# A helical minibinder against a DUF2914 domain

The starting design was an 89-residue minibinder that rested its first and third helices against a DUF2914 domain-containing protein from a Chloroflexota bacterium.

Target sequence: MTMVKQNLYRRLTFTSILMLTAACMPAIERAEALPTASTPTTTEPVCQPSPILESPNSFPEIQAAMHSEGEIWALLFFGEAHANKDLKIVWRIAAPEPGTEVGFQAQNKEGMILQPIWGPTFHPESTWERPGMEWGTGFNFPEPGCWRITAKLGETEGEISLDVSDP

Starting design: SAEEKAEKKYRKNLKKFLKSIHGEIEDWVDDYKAEGGSANDPDEKVEDYTEKLYKKAIKAFKKEGFDLTKKYLKKLRKILDDYMWWAKD

Predicted complex (target, then binder):
């Protein structure tokens, strides 16, 4: 059995920043809605879901955006991502240097952080043609919206983004 | 091309088949695990069940009018093996 140690990354809290304008000059004594003062939209990233590729195996596949050398793929096993529904994600991680610690973490725009509900489970014998070592994970997203999932094996790291639908 | 059309039809039929039996497979896996089956080890019971799925899939493809040539039979076997590996996670 291959020993795999999870490495959990807790932090990259993206804090919403409140804009403070008492902005509008002397005309502000009226009870008006000043549009620029209360709008948080420019301080939060827009979700850009990862492109989904149709695979030869008839499951959606996503190539991760890499933060290091290496290559990471995710396969959505039997599902589209829906809030409050279990989603199995199968990963391939091709690391230039083999790591001993594998980990996965999801974070949404509001800064909610979660771990897989099960796994990672190493898969020694899969024939999925993407390169690297393979793991299975289960996720359950409590809220819809944009979720970013970071995958790491040693120094090899990348992320995918999912647009999680309502239940 | 004819090859591209056949591949597209194959994938469509495969998705349809897997979607149609996913619940049955989840129930089978639950029972398998409740009886002490291992997620990570080869197991004759899993191989036997996968063989039943393979035969059922061939029937489903035939019912849809898809000609399962030697190439596609090989592809089908491989993906059902992977499917069962992933399902028993």
């Amino acid at each position: 059995m291959t020993m795999v140690k999870q490495n959990l990354y807790r932090r990259l809290t993206f804090t919403s920043i409140l804009m403070l304008t008492a902005a509008c000059m002397p005309a502000i004594e009226r009870a008006e809605a000043l549009p620029t003062a209360s709008t948080p939209t420019t301080t939060e990233p827009v979700c850009q879901p990862s492109p989904i590729l149709e695979s030869p195996n008839s499951f959606p596949e996503i190539q991760a955006a890499m933060h290091s050398e290496g290559e990471i793929w995710a396969l959505l096993f039997f599902g589209e991502a829906h809030a409050n529904k279990d989603l199995k994600i199968v990963w391939r991680i091709a690391a230039p240097e083999p790591g001993t610690e594998v980990g996965f973490q999801a974070q949404n725009k509001e800064g909610m952080i979660l771990q897989p509900i099960w796994g990672p489970t190493f898969h020694p014998e899969s024939t999925w043609e993407r390169p690297g070592m393979e793991w299975g994970t289960g996720f359950n997203f409590p809220e819809p919206g944009c979720w970013r999932i970071t995958a790491k094996l040693g120094e090899t790291e990348g992320e995918i983004s999912l647009d999680v639908s309502d239940p | 091309s004819a090859e591209e059309k056949a591949e597209k039809k194959y994938r469509k039929n495969l998705k349809k088949f897997l979607k149609s039996i996913h619940g049955e497979i989840e129930d089978w896996v639950d029972d398998y695990k409740a009886e002490g089956g291992s997620a990570n080890d080869p197991d004759e019971k899993v191989e036997d069940y996968t063989e039943k799925l393979y035969k059922k899939a061939i029937k489903a493809f035939k019912k849809e009018g898809f000609d399962l040539t030697k190439k596609y039979l090989k592809k089908l076997r491989k993906i059902l093996d992977d499917y069962m590996w992933w399902a028993k996670d």

Every structure here was computed, and every binding outcome is a prediction from a modeled interface, not a measurement.

On binder helix 1, R11 lay against target P56, K15 formed a salt bridge with target E54, and L18 and H22 met target F59 and F78, respectively. On helix 3, Y83 touched target F59, F77 and F78, while W86 sat among target F59, L75, F77, V90 and W128 and hydrogen-bonded to target E134. Binder D82, W85 and the terminal D89 lined the target loop running from W118 to W128.

## The aromatic patch and its rim

The first variant carried H22N in helix 1, and its predicted effect was negative. Asparagine still touched target F78, though it may cover a ring less well than histidine. Elsewhere, binder K15 lost its salt bridge to target E54, and binder D89 gained one to target K88.

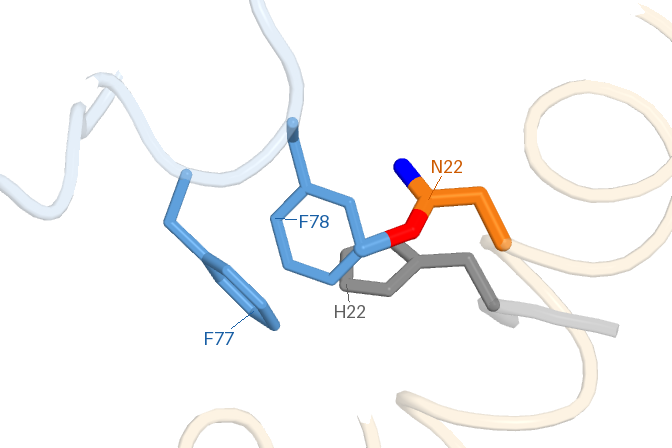
H22N near target F77 and F78, with the old side chain gray, the new one orange and target residues blue. Dashes in these pictures mark polar contacts in a single prediction; the description keeps to bonds found in a majority of the models.

L18I, W86I and A87G together made the starting design far less likely to bind, by the model, and no reliable pose emerged. Isoleucine could neither match the bulk of W86 nor reproduce its hydrogen bond to target E134, and glycine removed a methyl group beside target F77. Either loss was a plausible cause, but no change was isolated.

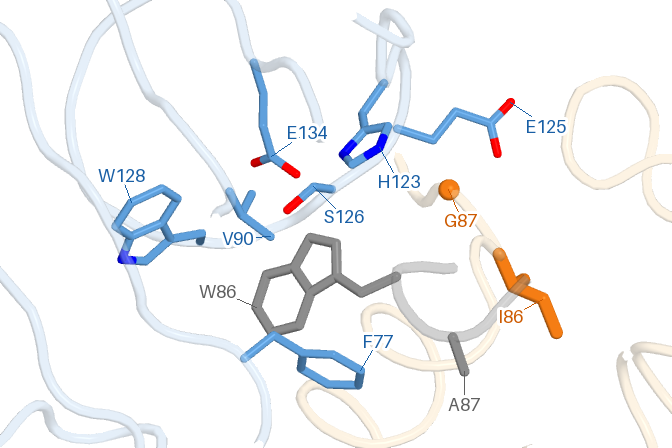
W86I and A87G laid onto the earlier pose, near target F77, V90, W128 and E134.

For L18V, D82E and D89A, the predicted effect was strongly negative. The binder could not be placed with confidence. Shorter side chains may have weakened the contacts of L18 with target F59 and of D89 with target W118 and H123, while the longer E82 may have overshot the hydrogen bonds to target T127 and W128.

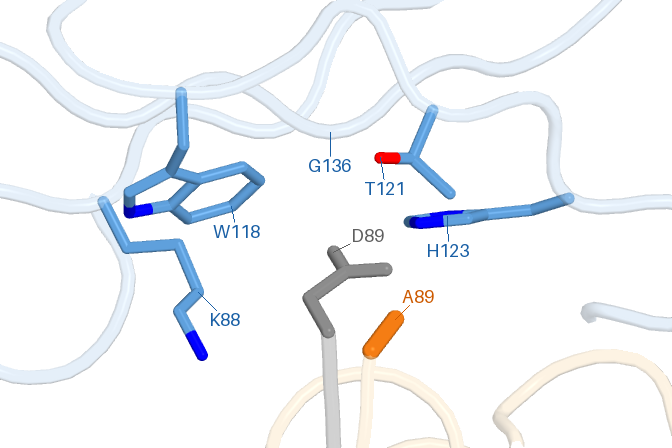
D89A laid onto the earlier pose, near target K88, W118 and H123.

A variant combining R11K, W86F and D89E was less likely to bind, by the model, than the start. Its pose was uncertain. Each change preserved charge or aromatic character, but phenylalanine is smaller than tryptophan and has no ring NH to offer target E134, which may have contributed.

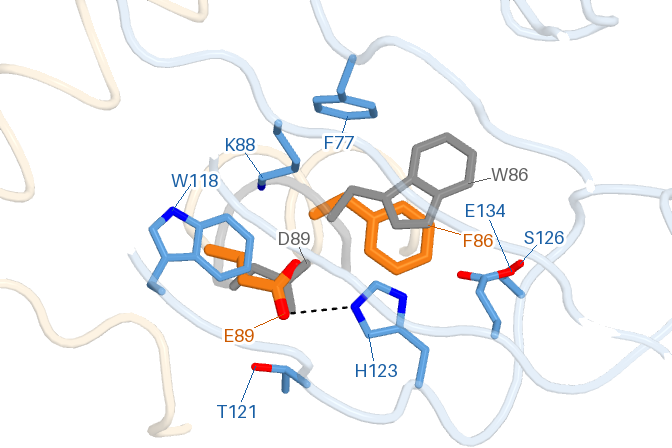
W86F and D89E near target F77, K88, W118, H123 and E134.

I79Q, in helix 3, had a roughly neutral predicted effect. Isoleucine's packing against target N57 became a hydrogen bond from glutamine, a natural pairing of amides, while binder K15 lost its salt bridge. The start remained the best design so far.

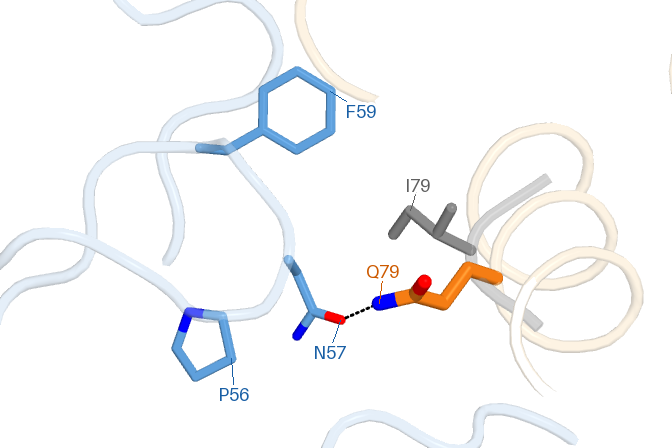
I79Q beside target P56, N57 and F59.

With R11W, Y83M and D89Y, the predicted effect was negative, and the model settled on no clear pose. The variant removed a ring from the aromatic patch of target F59, F77 and F78, and replaced charged residues with bulky rings near target P56 and H123. Their separate contributions could not be told apart.

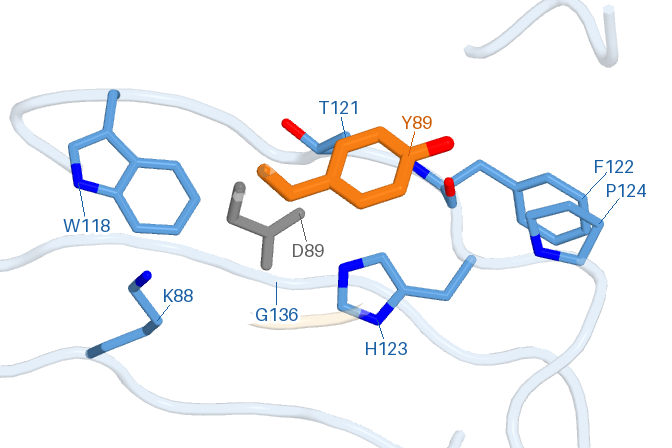
D89Y laid onto the earlier pose, near target K88, W118 and H123.

Y83E alone left the binder far less likely to bind, by the model. There was no dependable pose to inspect. Tyrosine had lain against the target's phenylalanines, so in this design glutamate may have brought a charge into a nonpolar site with nothing to compensate for lost water.

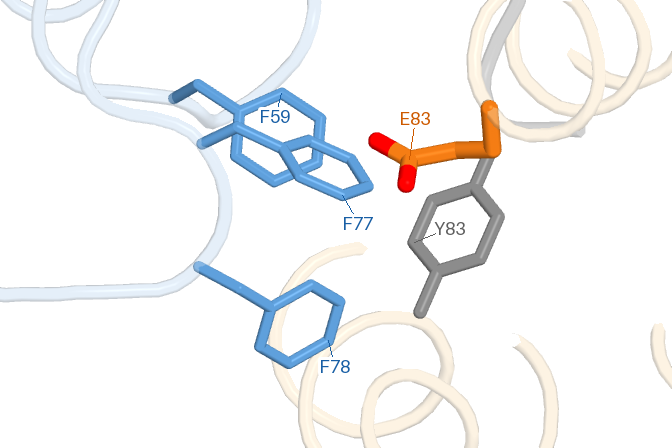
Y83E laid onto the earlier pose, against target F59, F77 and F78.

## Along helix 1

On its own, R11K was about neutral in predicted effect. Lysine kept the contact with target P56, although the backbone hydrogen bond to target S58 and the salt bridge from binder K15 disappeared. This suggested that the earlier variant containing R11K had suffered mainly from W86F, D89E or both.

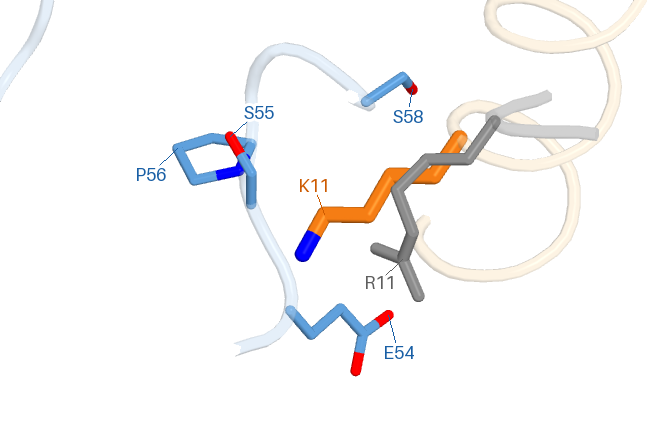
R11K near target E54, P56 and S58.

K15E, L18V and A87V had a strongly negative predicted effect as a group, with no trustworthy pose. K15E put a like charge where lysine had paired with target E54, and the valines, which suit helices less well, replaced residues touching target F59 and F77. Repulsion and poorer packing were both possible explanations.

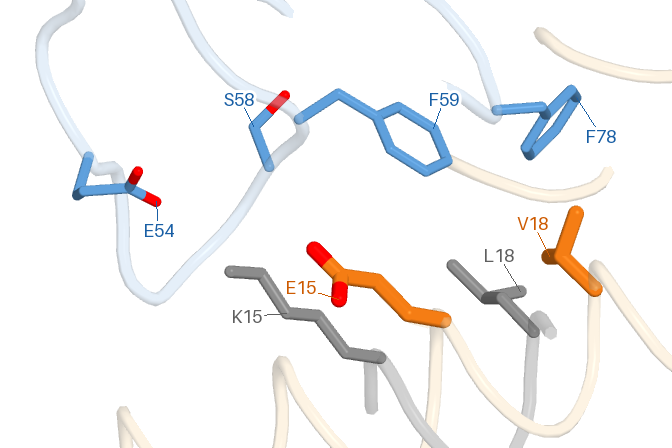
L18V and K15E near target E54, S58, F59 and F78.

After D31E, the binder was about as likely to bind as before, by the model. Neither acid made a lasting contact with the target. Binder K78 gained a hydrogen bond to the target T127 backbone and a salt bridge to target E129, without evident benefit, and the change was not kept.

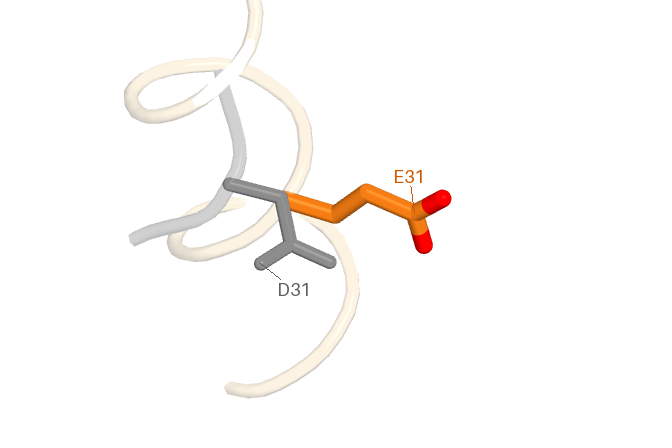
D31E, with no target residue close enough to be drawn.

## Target F78 and the loop around T127

The next variant combined K19W, D82T and W85L, and the predicted effect was positive. In helix 1, K19 had only grazed target F78, whereas tryptophan packed against it. In helix 3, T82 kept hydrogen bonds to target T127, gave up the one to target W128 and met target S126. L85 retained contact with target H123 but not P124. Added aromatic packing may have helped, though no change could be credited alone. All three were carried forward in the best design so far.

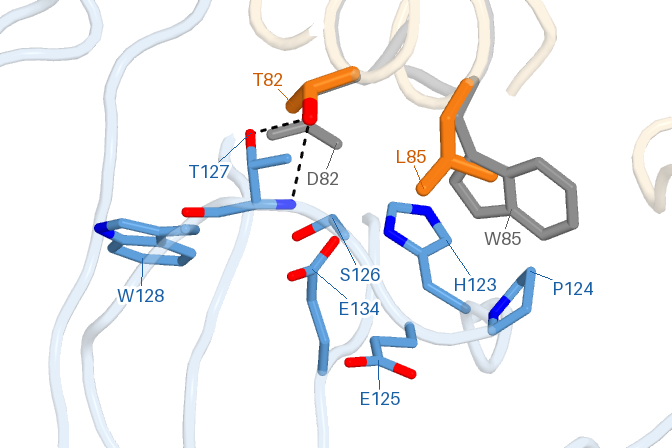
D82T and W85L beside target H123, P124, S126, T127 and W128.

Made on that new design, W19L, T82H and W86N gave a variant far less likely to bind, by the model. Its placement was unresolved. Swapping W86 for a small polar residue probably left a hydrophobic site unfilled, but losing the ring against target F78 or threonine's bonds to target T127 could also have mattered.

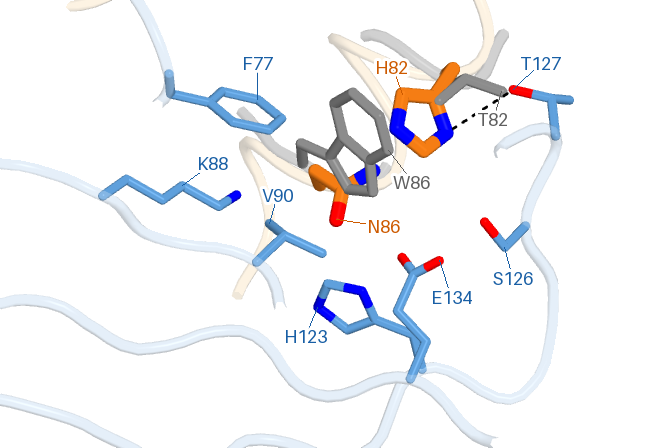
W86N and T82H near target F77, V90, S126, T127 and E134.

## Helix 3 beside target N57 and F77

I79Q was tried again, now alongside W19, T82 and L85, and its predicted effect was positive. Where isoleucine had touched target N57, glutamine lay against target T127, and binder Y83 gained contact with target N57. The same change had been neutral in the starting design, so its value apparently depended on the surrounding residues. Q79 joined the best design so far.

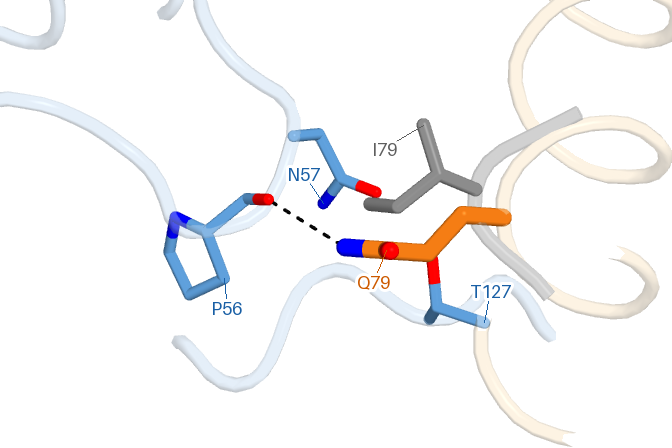
I79Q among target P56, N57 and T127.

By the model, A87I made that design less likely to bind. Isoleucine preserved alanine's contact with target F77 and its backbone hydrogen bond to target K88. However, binder Y83 traded target N57 for target F78, and binder W19 lost touch with target F59, although binder Q79 gained a hydrogen bond to target N57. The larger, branched side chain may have nudged the helices out of position.

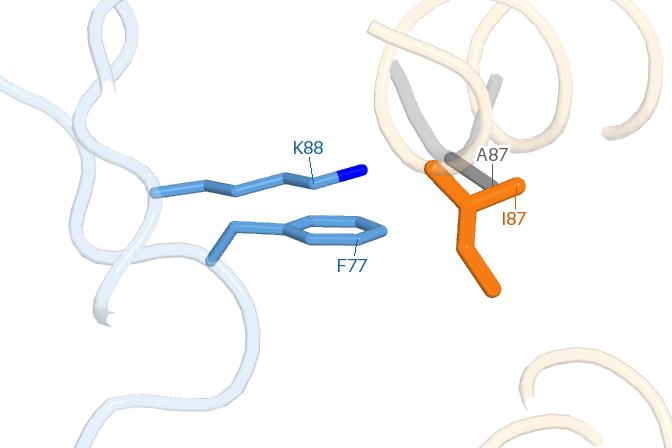
A87I beside target F77 and K88.

The predicted effect of the binder changes H22F, Q79F and K88L was negative. F22 stayed on target F78, F79 exchanged target T127 for target N57 and F59, and L88 lost lysine's faint contact with the target's own K88. Binder Y83 again parted from target N57, and binder W19 from target F59. Adding hydrophobic groups seemed to disturb neighboring contacts, and the variant was dropped.

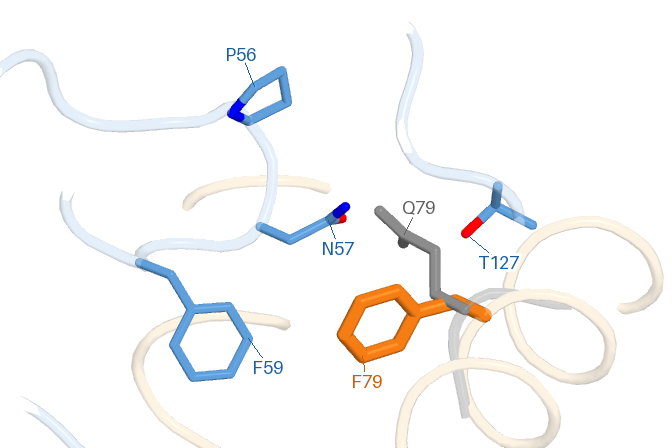
Q79F near target P56, N57, F59 and T127.

Y83D made the binder more likely to bind, by the model, and was kept. Tyrosine had packed against target N57 and F59 and hydrogen-bonded to the N57 backbone; aspartate only brushed those residues and target F77. Meanwhile, binder R11 gained a backbone hydrogen bond to target S58, and binder Q79 a hydrogen bond to target N57. A short side chain may have let its neighbors settle without burying its charge. The contrast with Y83E could reflect length or the different surrounding sequence, and the contacts did not settle which.

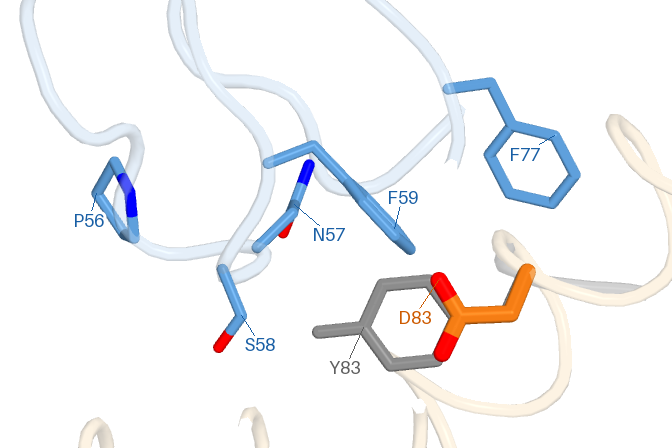
Y83D near target N57, S58, F59 and F77.

## The whole interface

The best design overall: SAEEKAEKKYRKNLKKFLWSIHGEIEDWVDDYKAEGGSANDPDEKVEDYTEKLYKKAIKAFKKEGFDLTKKYLKKLRKQLDTDMLWAKD

It carried K19W, I79Q, D82T, Y83D and W85L. By the model, it was far more likely to bind than the start, and its interface was predicted with confidence.

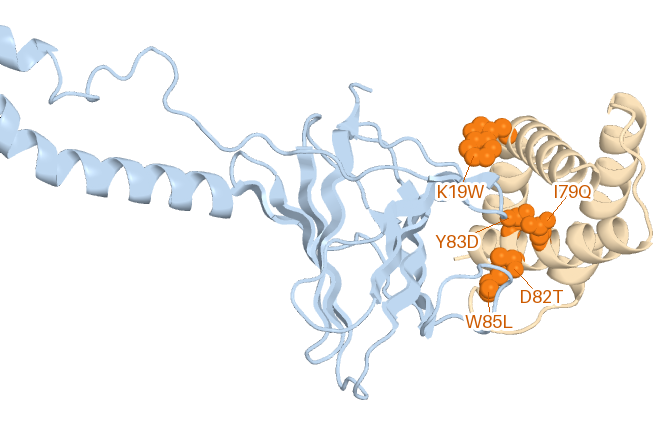
The final complex, with the target pale blue, the binder pale orange and side chains that differ from the start as orange spheres.

The predictions favored hydrophobic cover for the target's aromatic patch: binder W86 reaching target F59, L75, F77, V90 and W128 while bonding to target E134, a small A87 against target F77, and L18, W19 and H22 around target F78. Every variant that replaced W86 or L18 fared worse, though always with other changes present.

Around that core, they favored mostly polar partners: binder K15 for target E54, Q79 for target N57, T82 for target T127, and D89 for target H123, with L85 packed alongside. Binder position 11 accepted arginine or lysine, and position 83 preferred aspartate to tyrosine once the other changes were in place.

The clearest things to avoid were asparagine at binder position 22, isoleucine at 87 and, at least in the starting design, glutamate at 83. Extra hydrophobic bulk was no general remedy, and the predicted value of a side chain could shift with its neighbors.